Designing a minibinder against a Pedobacter DUF2384 domain-containing protein

This site on the Pedobacter DUF2384 domain-containing protein mixes greasy side chains with charged groups and exposed backbone. A binder has to cover the nonpolar surface without stranding polar atoms away from water. All structures and effects on binding described here come from computation, not measurement.

Target sequence: MKKKVDDLKNAEEPVVTYGVINETLMAAMMGNQHSSPSDFDLIALARKGIPKKSLTALGKQISLTMEEIASILHISDRTLQRYTQDTLVKTEYADRAIALAKLYERGIEVLGTTKAFNSWIRHPNKALNNETPLNLLDTGIGFEMVLQVLGRIEYGVFS

Starting binder: HISEEERLRRLQEKLGRKQRAMTPEREKRFLELMEKESGGNLAEFELLKRIFFALKNGKQVSPEEFAAFTSFVASFSEKRAIMRAAN

The helical, 87-residue binder meets the target mainly through helices 1 and 4. All mutations are in the binder, and residues numbered above 100 always belong to the target. Each candidate is made from, and compared with, the best design so far, called the incumbent.

1. What does L11K+S75Q do, given that Leu11 in helix 1 touches target Phe158 and Ser75 in helix 4 has no lasting partner? The pair is predicted to strengthen binding and is kept. Lys11 hydrogen-bonds to the backbone of Glu109 and Val110 and lies against Val110, Leu111, Gly112 and Phe158, while Gln75 reaches Lys126 and Ala127. Either longer side chain could be responsible.

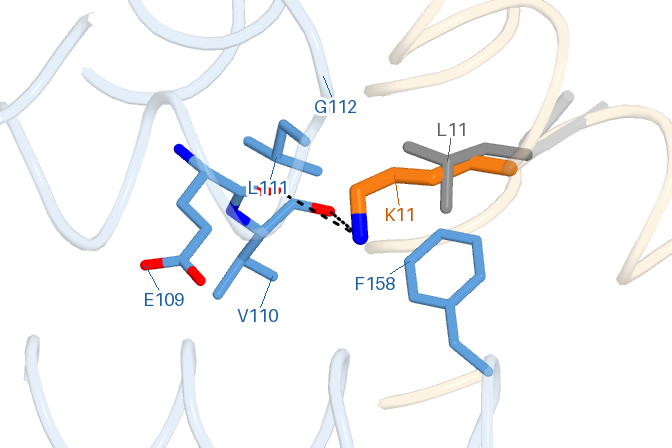
L11K, with the old side chain gray, the new one orange, and target Glu109 to Gly112 and Phe158 blue. Here and below, any dashes link polar atoms that lie close in one sampled model; the discussion ignores those that don't recur across predictions.

2. Ser71 in helix 4 hydrogen-bonds to target Trp120 and Asn125, so what follows from S71G? Binding is predicted to weaken greatly, and Ser71 stays. No reliable complex emerges. Glycine lacks the hydroxyl and favors helices less, and either could matter.

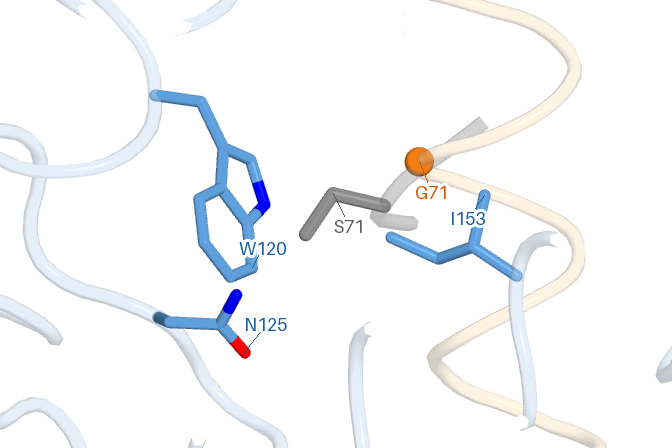
S71G beside target Trp120, Asn125 and Ile153.

3. How does K18R+T70V fare, where Lys18 in helix 1 bonds to the target backbone from Val157 to Ser159 and Thr70 in helix 4 touches Val157 and Phe158? It is predicted to improve binding and becomes the incumbent. Arg18 bonds to the backbone of Val157 and Ser159, and Val70 meets Ile153 and Phe158. Trading a hydroxyl for a methyl plausibly suits this greasy patch, though neither mutation is tested alone.

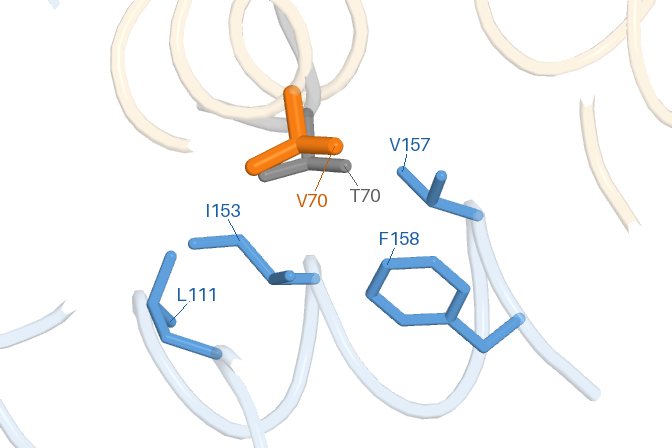
T70V among target Leu111, Ile153, Val157 and Phe158.

4. What happens when K11R replaces the lysine bonded to the backbone of target Glu109 and Val110? The change is predicted to impair binding severely, so Lys11 remains. Arg11 gains a salt bridge with Glu109 but loses contact with Val110, Leu111 and Gly112. Its broad guanidinium group may fit poorly here.

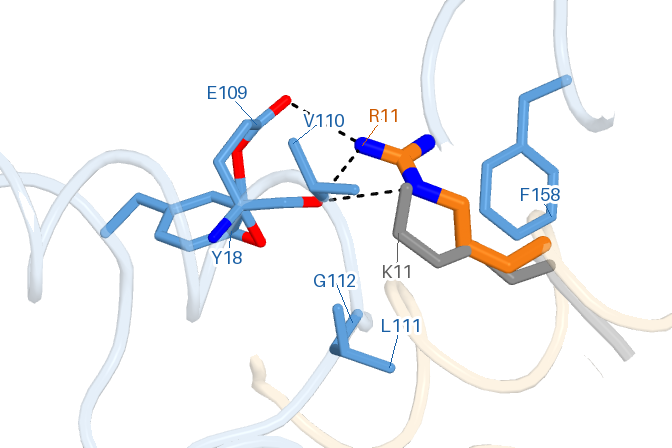
K11R near target Glu109 to Gly112 and Phe158.

5. Glu37 in helix 2 bonds through its backbone to target Lys126, and Val73 in helix 4 touches Val157. What of E37I+V73S? It is predicted to weaken binding and is dropped. Both contacts survive, so the cost may lie in removing a negative charge near Lys126 or placing a polar group against Val157.

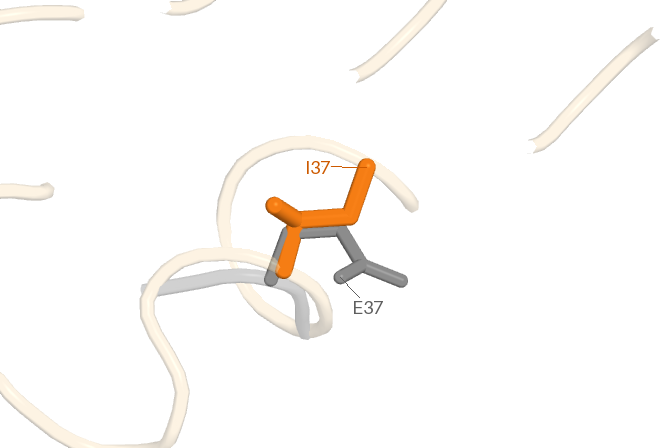
E37I, with the old binder laid onto the new pose and no target residue close enough to draw.

6. What comes of L15F+Q75K, when Leu15 in helix 1 rests on target Val157 and Phe158, and Gln75 on Lys126? Much weaker binding is predicted, and the incumbent stands. The binder cannot be placed reliably, so crowding by the ring and repulsion between the lysines are only possibilities.

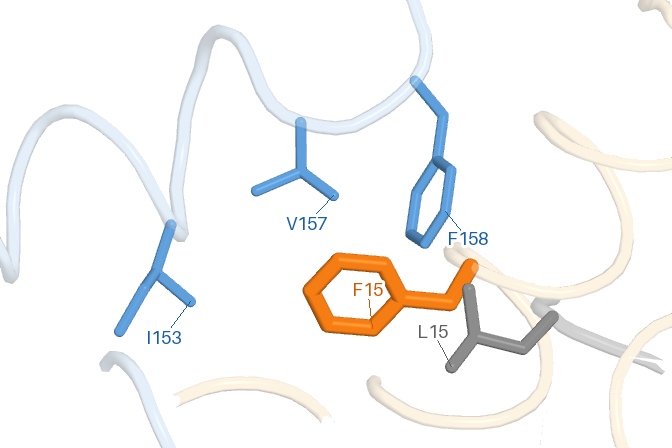
L15F beside target Ile153, Val157 and Phe158.

7. How does V73Y, enlarging a side chain that touches target Val157, affect the design? Predicted binding is essentially unchanged, and Val73 is retained. Tyrosine also touches Val157, suggesting that there is room for a ring but little to gain from one.

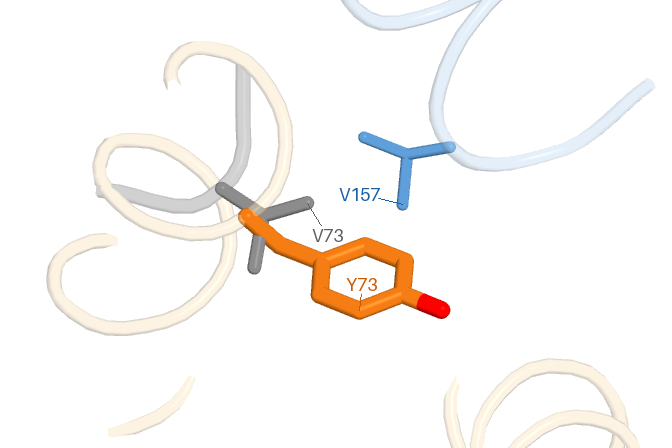
V73Y beside target Val157, with the old binder laid onto the new pose.

8. What if K11M removes the amine that bonds to the backbone of target Glu109 and Val110? Binding is predicted to stay about level, and the incumbent is unchanged. Met11 lacks those bonds but still lies against Leu111, Gly112 and Phe158. Nonpolar contact may compensate, since methionine is easier to take out of water.

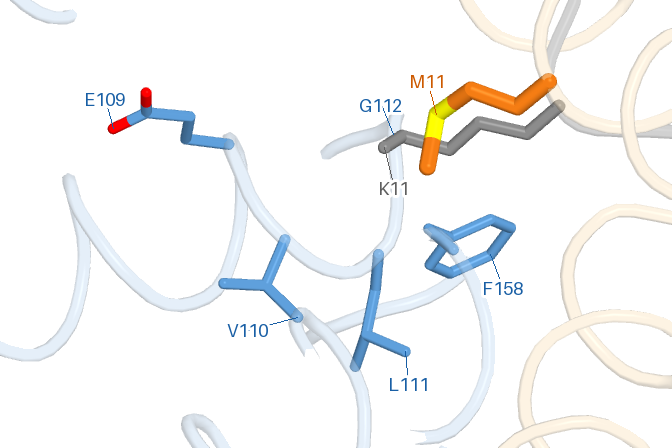
K11M with target Glu109 to Gly112 and Phe158.

9. Arg7 in helix 1 forms a salt bridge with target Glu109 and bonds to the Gly112 backbone, while Pro63 in helix 4 touches Lys115 and Ala116. What does R7N+P63Y bring? It is predicted to weaken binding sharply and is discarded. Asn7 keeps the Gly112 bond but loses Glu109, and Tyr63 adds contact with Ser119. The lost charge pair, the added bulk or both may be responsible.

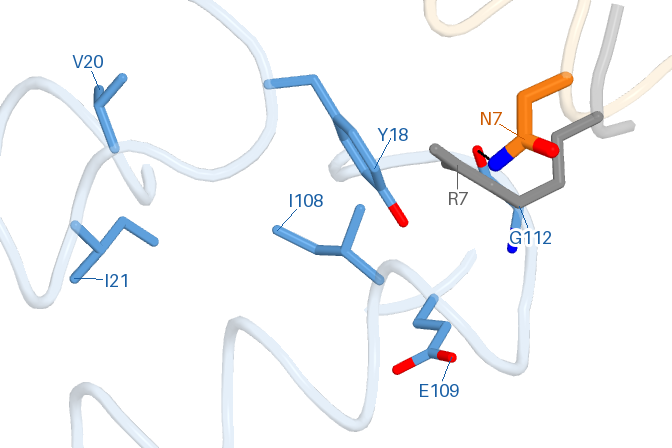
R7N near target Ile108, Glu109 and Gly112.

10. How does K11L+R18K compare, restoring two starting residues where Lys11 bonds to the backbone of target Glu109 and Val110, and Arg18 to that of Val157 and Ser159? Little change in binding is predicted, and neither reversion is adopted. Leu11 touches only Phe158, while Lys18 preserves both backbone partners. This hints that the earlier gains owe more to Val70 and Gln75.

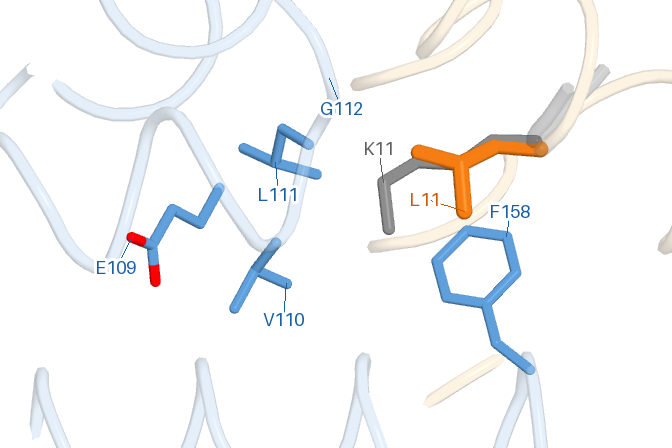
K11L beside target Glu109 to Gly112 and Phe158.

11. What is the effect of H1S, at a binder terminus with no persistent target contact? It is predicted to strengthen binding and is carried forward. Ser1 has no steady partner either. Hydrogen bonds appear elsewhere, from Arg18 to the Phe158 backbone and from Ser71 to Trp120, but no direct contact explains the gain.

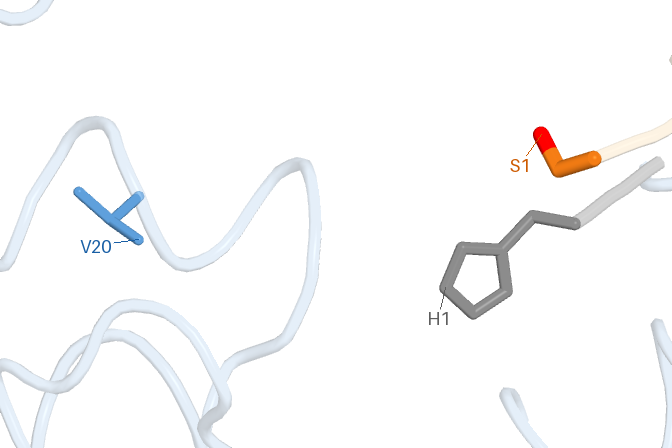
H1S with target Val20.

12. With Leu15 resting on target Val157 and Phe158, what does L15F do alone? It is predicted to impair binding greatly, so leucine stays. Phe15 touches only Val157, and Arg18 loses its bond to the Phe158 backbone. The rigid ring probably fits this space less well than leucine.

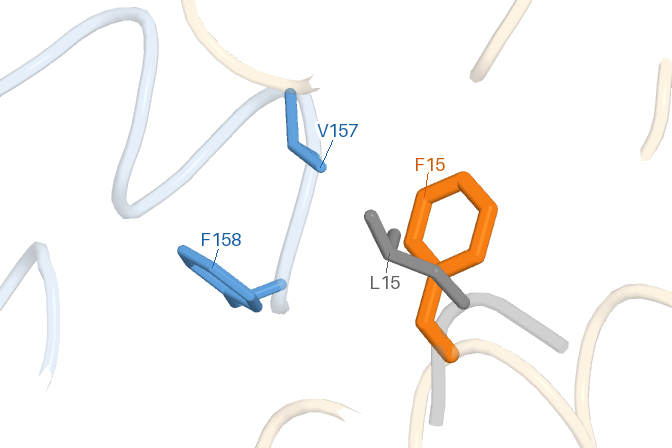
L15F against target Val157 and Phe158.

13. Arg18 bonds to the target backbone from Val157 to Ser159, and Phe66 in helix 4 leans on Phe158. Where does R18K+F66L lead? Binding is predicted to weaken, and the incumbent holds. Lys18 lacks the Phe158 bond, and Leu66 only grazes Leu111 and Phe158. Because R18K is tolerated in candidate 10, the lost aromatic contact is the likelier cause.

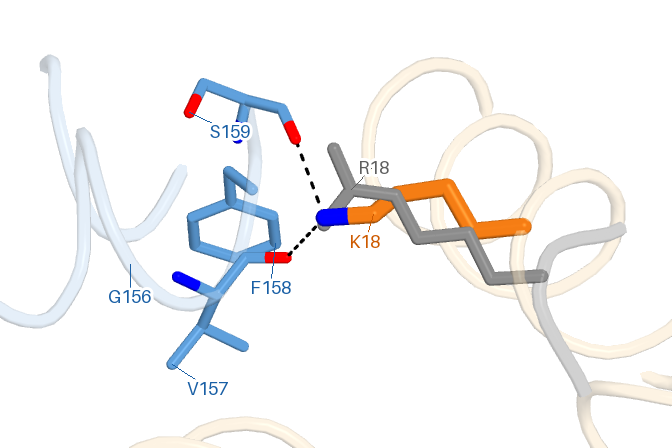
R18K alongside target Gly156 to Ser159.

14. What results from V70L+V73I, given that Val70 contacts target Ile153, Val157 and Phe158, and Val73 contacts Val157? This candidate is predicted to weaken binding substantially and is set aside. Leu70 exchanges Val157 for Leu111, Ile73 stays on Val157, and both Leu15 and Arg18 lose Phe158. Extra volume may disturb the fit around the target's tail.

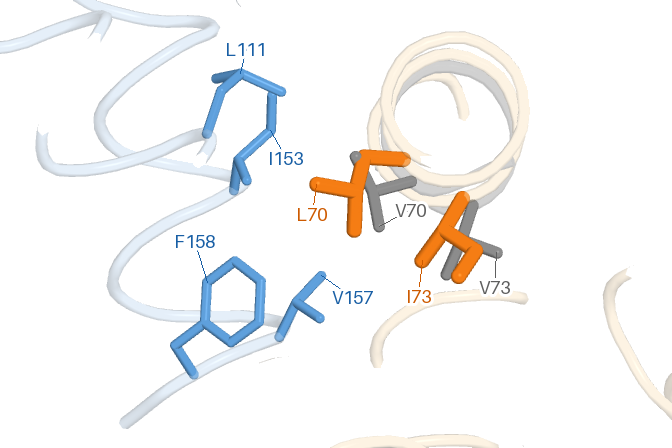
V70L+V73I among target Leu111, Ile153, Val157 and Phe158.

15. Lys11 contacts target Glu109 through Gly112 as well as Phe158, and Gln75 touches Lys126. How does K11L+Q75S turn out? Binding is predicted to be heavily impaired, and the pair is rejected. Leu11 retains only Phe158, and Ser75 has no stable partner. Since K11L is tolerated in candidate 10, losing Gln75 probably matters more, although the backgrounds differ.

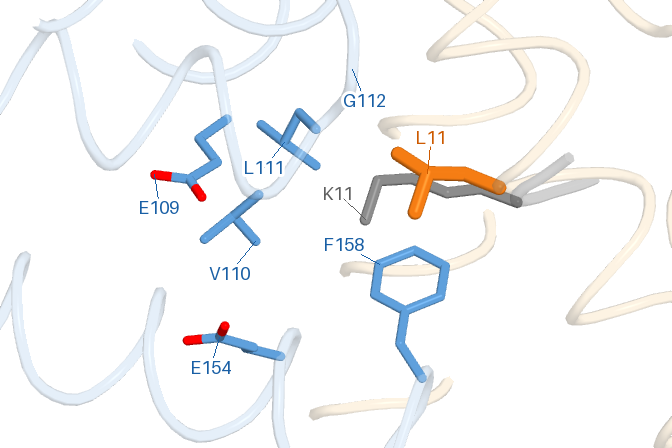
K11L near target Glu109 to Gly112, Glu154 and Phe158.

16. What about K79L in helix 5, where the lysine makes no sustained target contact? The mutation is predicted to improve binding and joins the incumbent. Leu79 makes none either, so the contacts leave this unexplained. An effect on the binder's own helix or charge is possible.

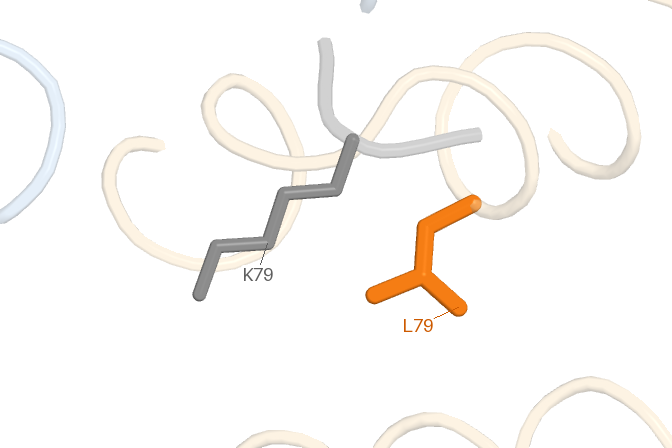
K79L, with the old binder laid onto the new pose and no target residue near enough to show.

17. What does S3T change, in a binder loop where serine has no regular target partner? Binding is predicted to remain much the same, and Ser3 stays. Thr3 also finds no lasting contact, consistent with a conservative change outside the interface.

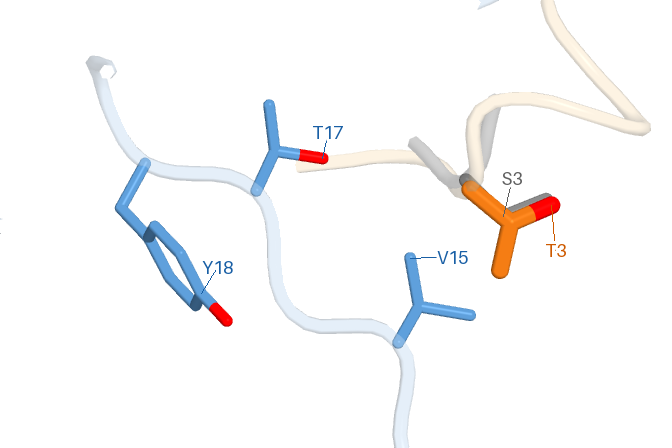
S3T with target Val15, Thr17 and Tyr18.

The best design is candidate 16, which carries H1S+L11K+K18R+T70V+S75Q+K79L and is predicted to bind far more strongly than the starting binder.

Final sequence: SISEEERLRRKQEKLGRRQRAMTPEREKRFLELMEKESGGNLAEFELLKRIFFALKNGKQVSPEEFAAFVSFVAQFSELRAIMRAAN

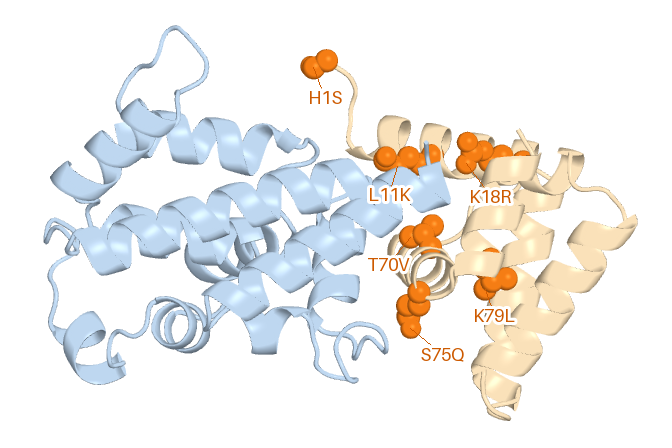
The final complex, with the target pale blue, the binder pale orange and the side chains that differ from the start as orange spheres.

The predictions favor a closely fitted nonpolar surface around target Ile153, Val157 and Phe158, built from leucine at binder position 15, probably an aromatic ring at 66, and a compact valine at 70. Position 73 accepts valine or tyrosine.

Around that core, they favor polar partners: Ser71 for target Trp120 and Asn125, Gln75 for Lys126, a basic side chain at 18 for the terminal backbone, and possibly Arg7 near Glu109. Position 11 accommodates lysine, methionine and, in one pairing, leucine. Ser1 and Leu79 are favored without a clear structural reason.

The changes to avoid are arginine at 11, phenylalanine at 15 and glycine at 71, each predicted to impair binding greatly on its own. Paired mutations also argue, less conclusively for any one position, against enlarging 70 and 73 together, placing serine at 73, or giving up Gln75.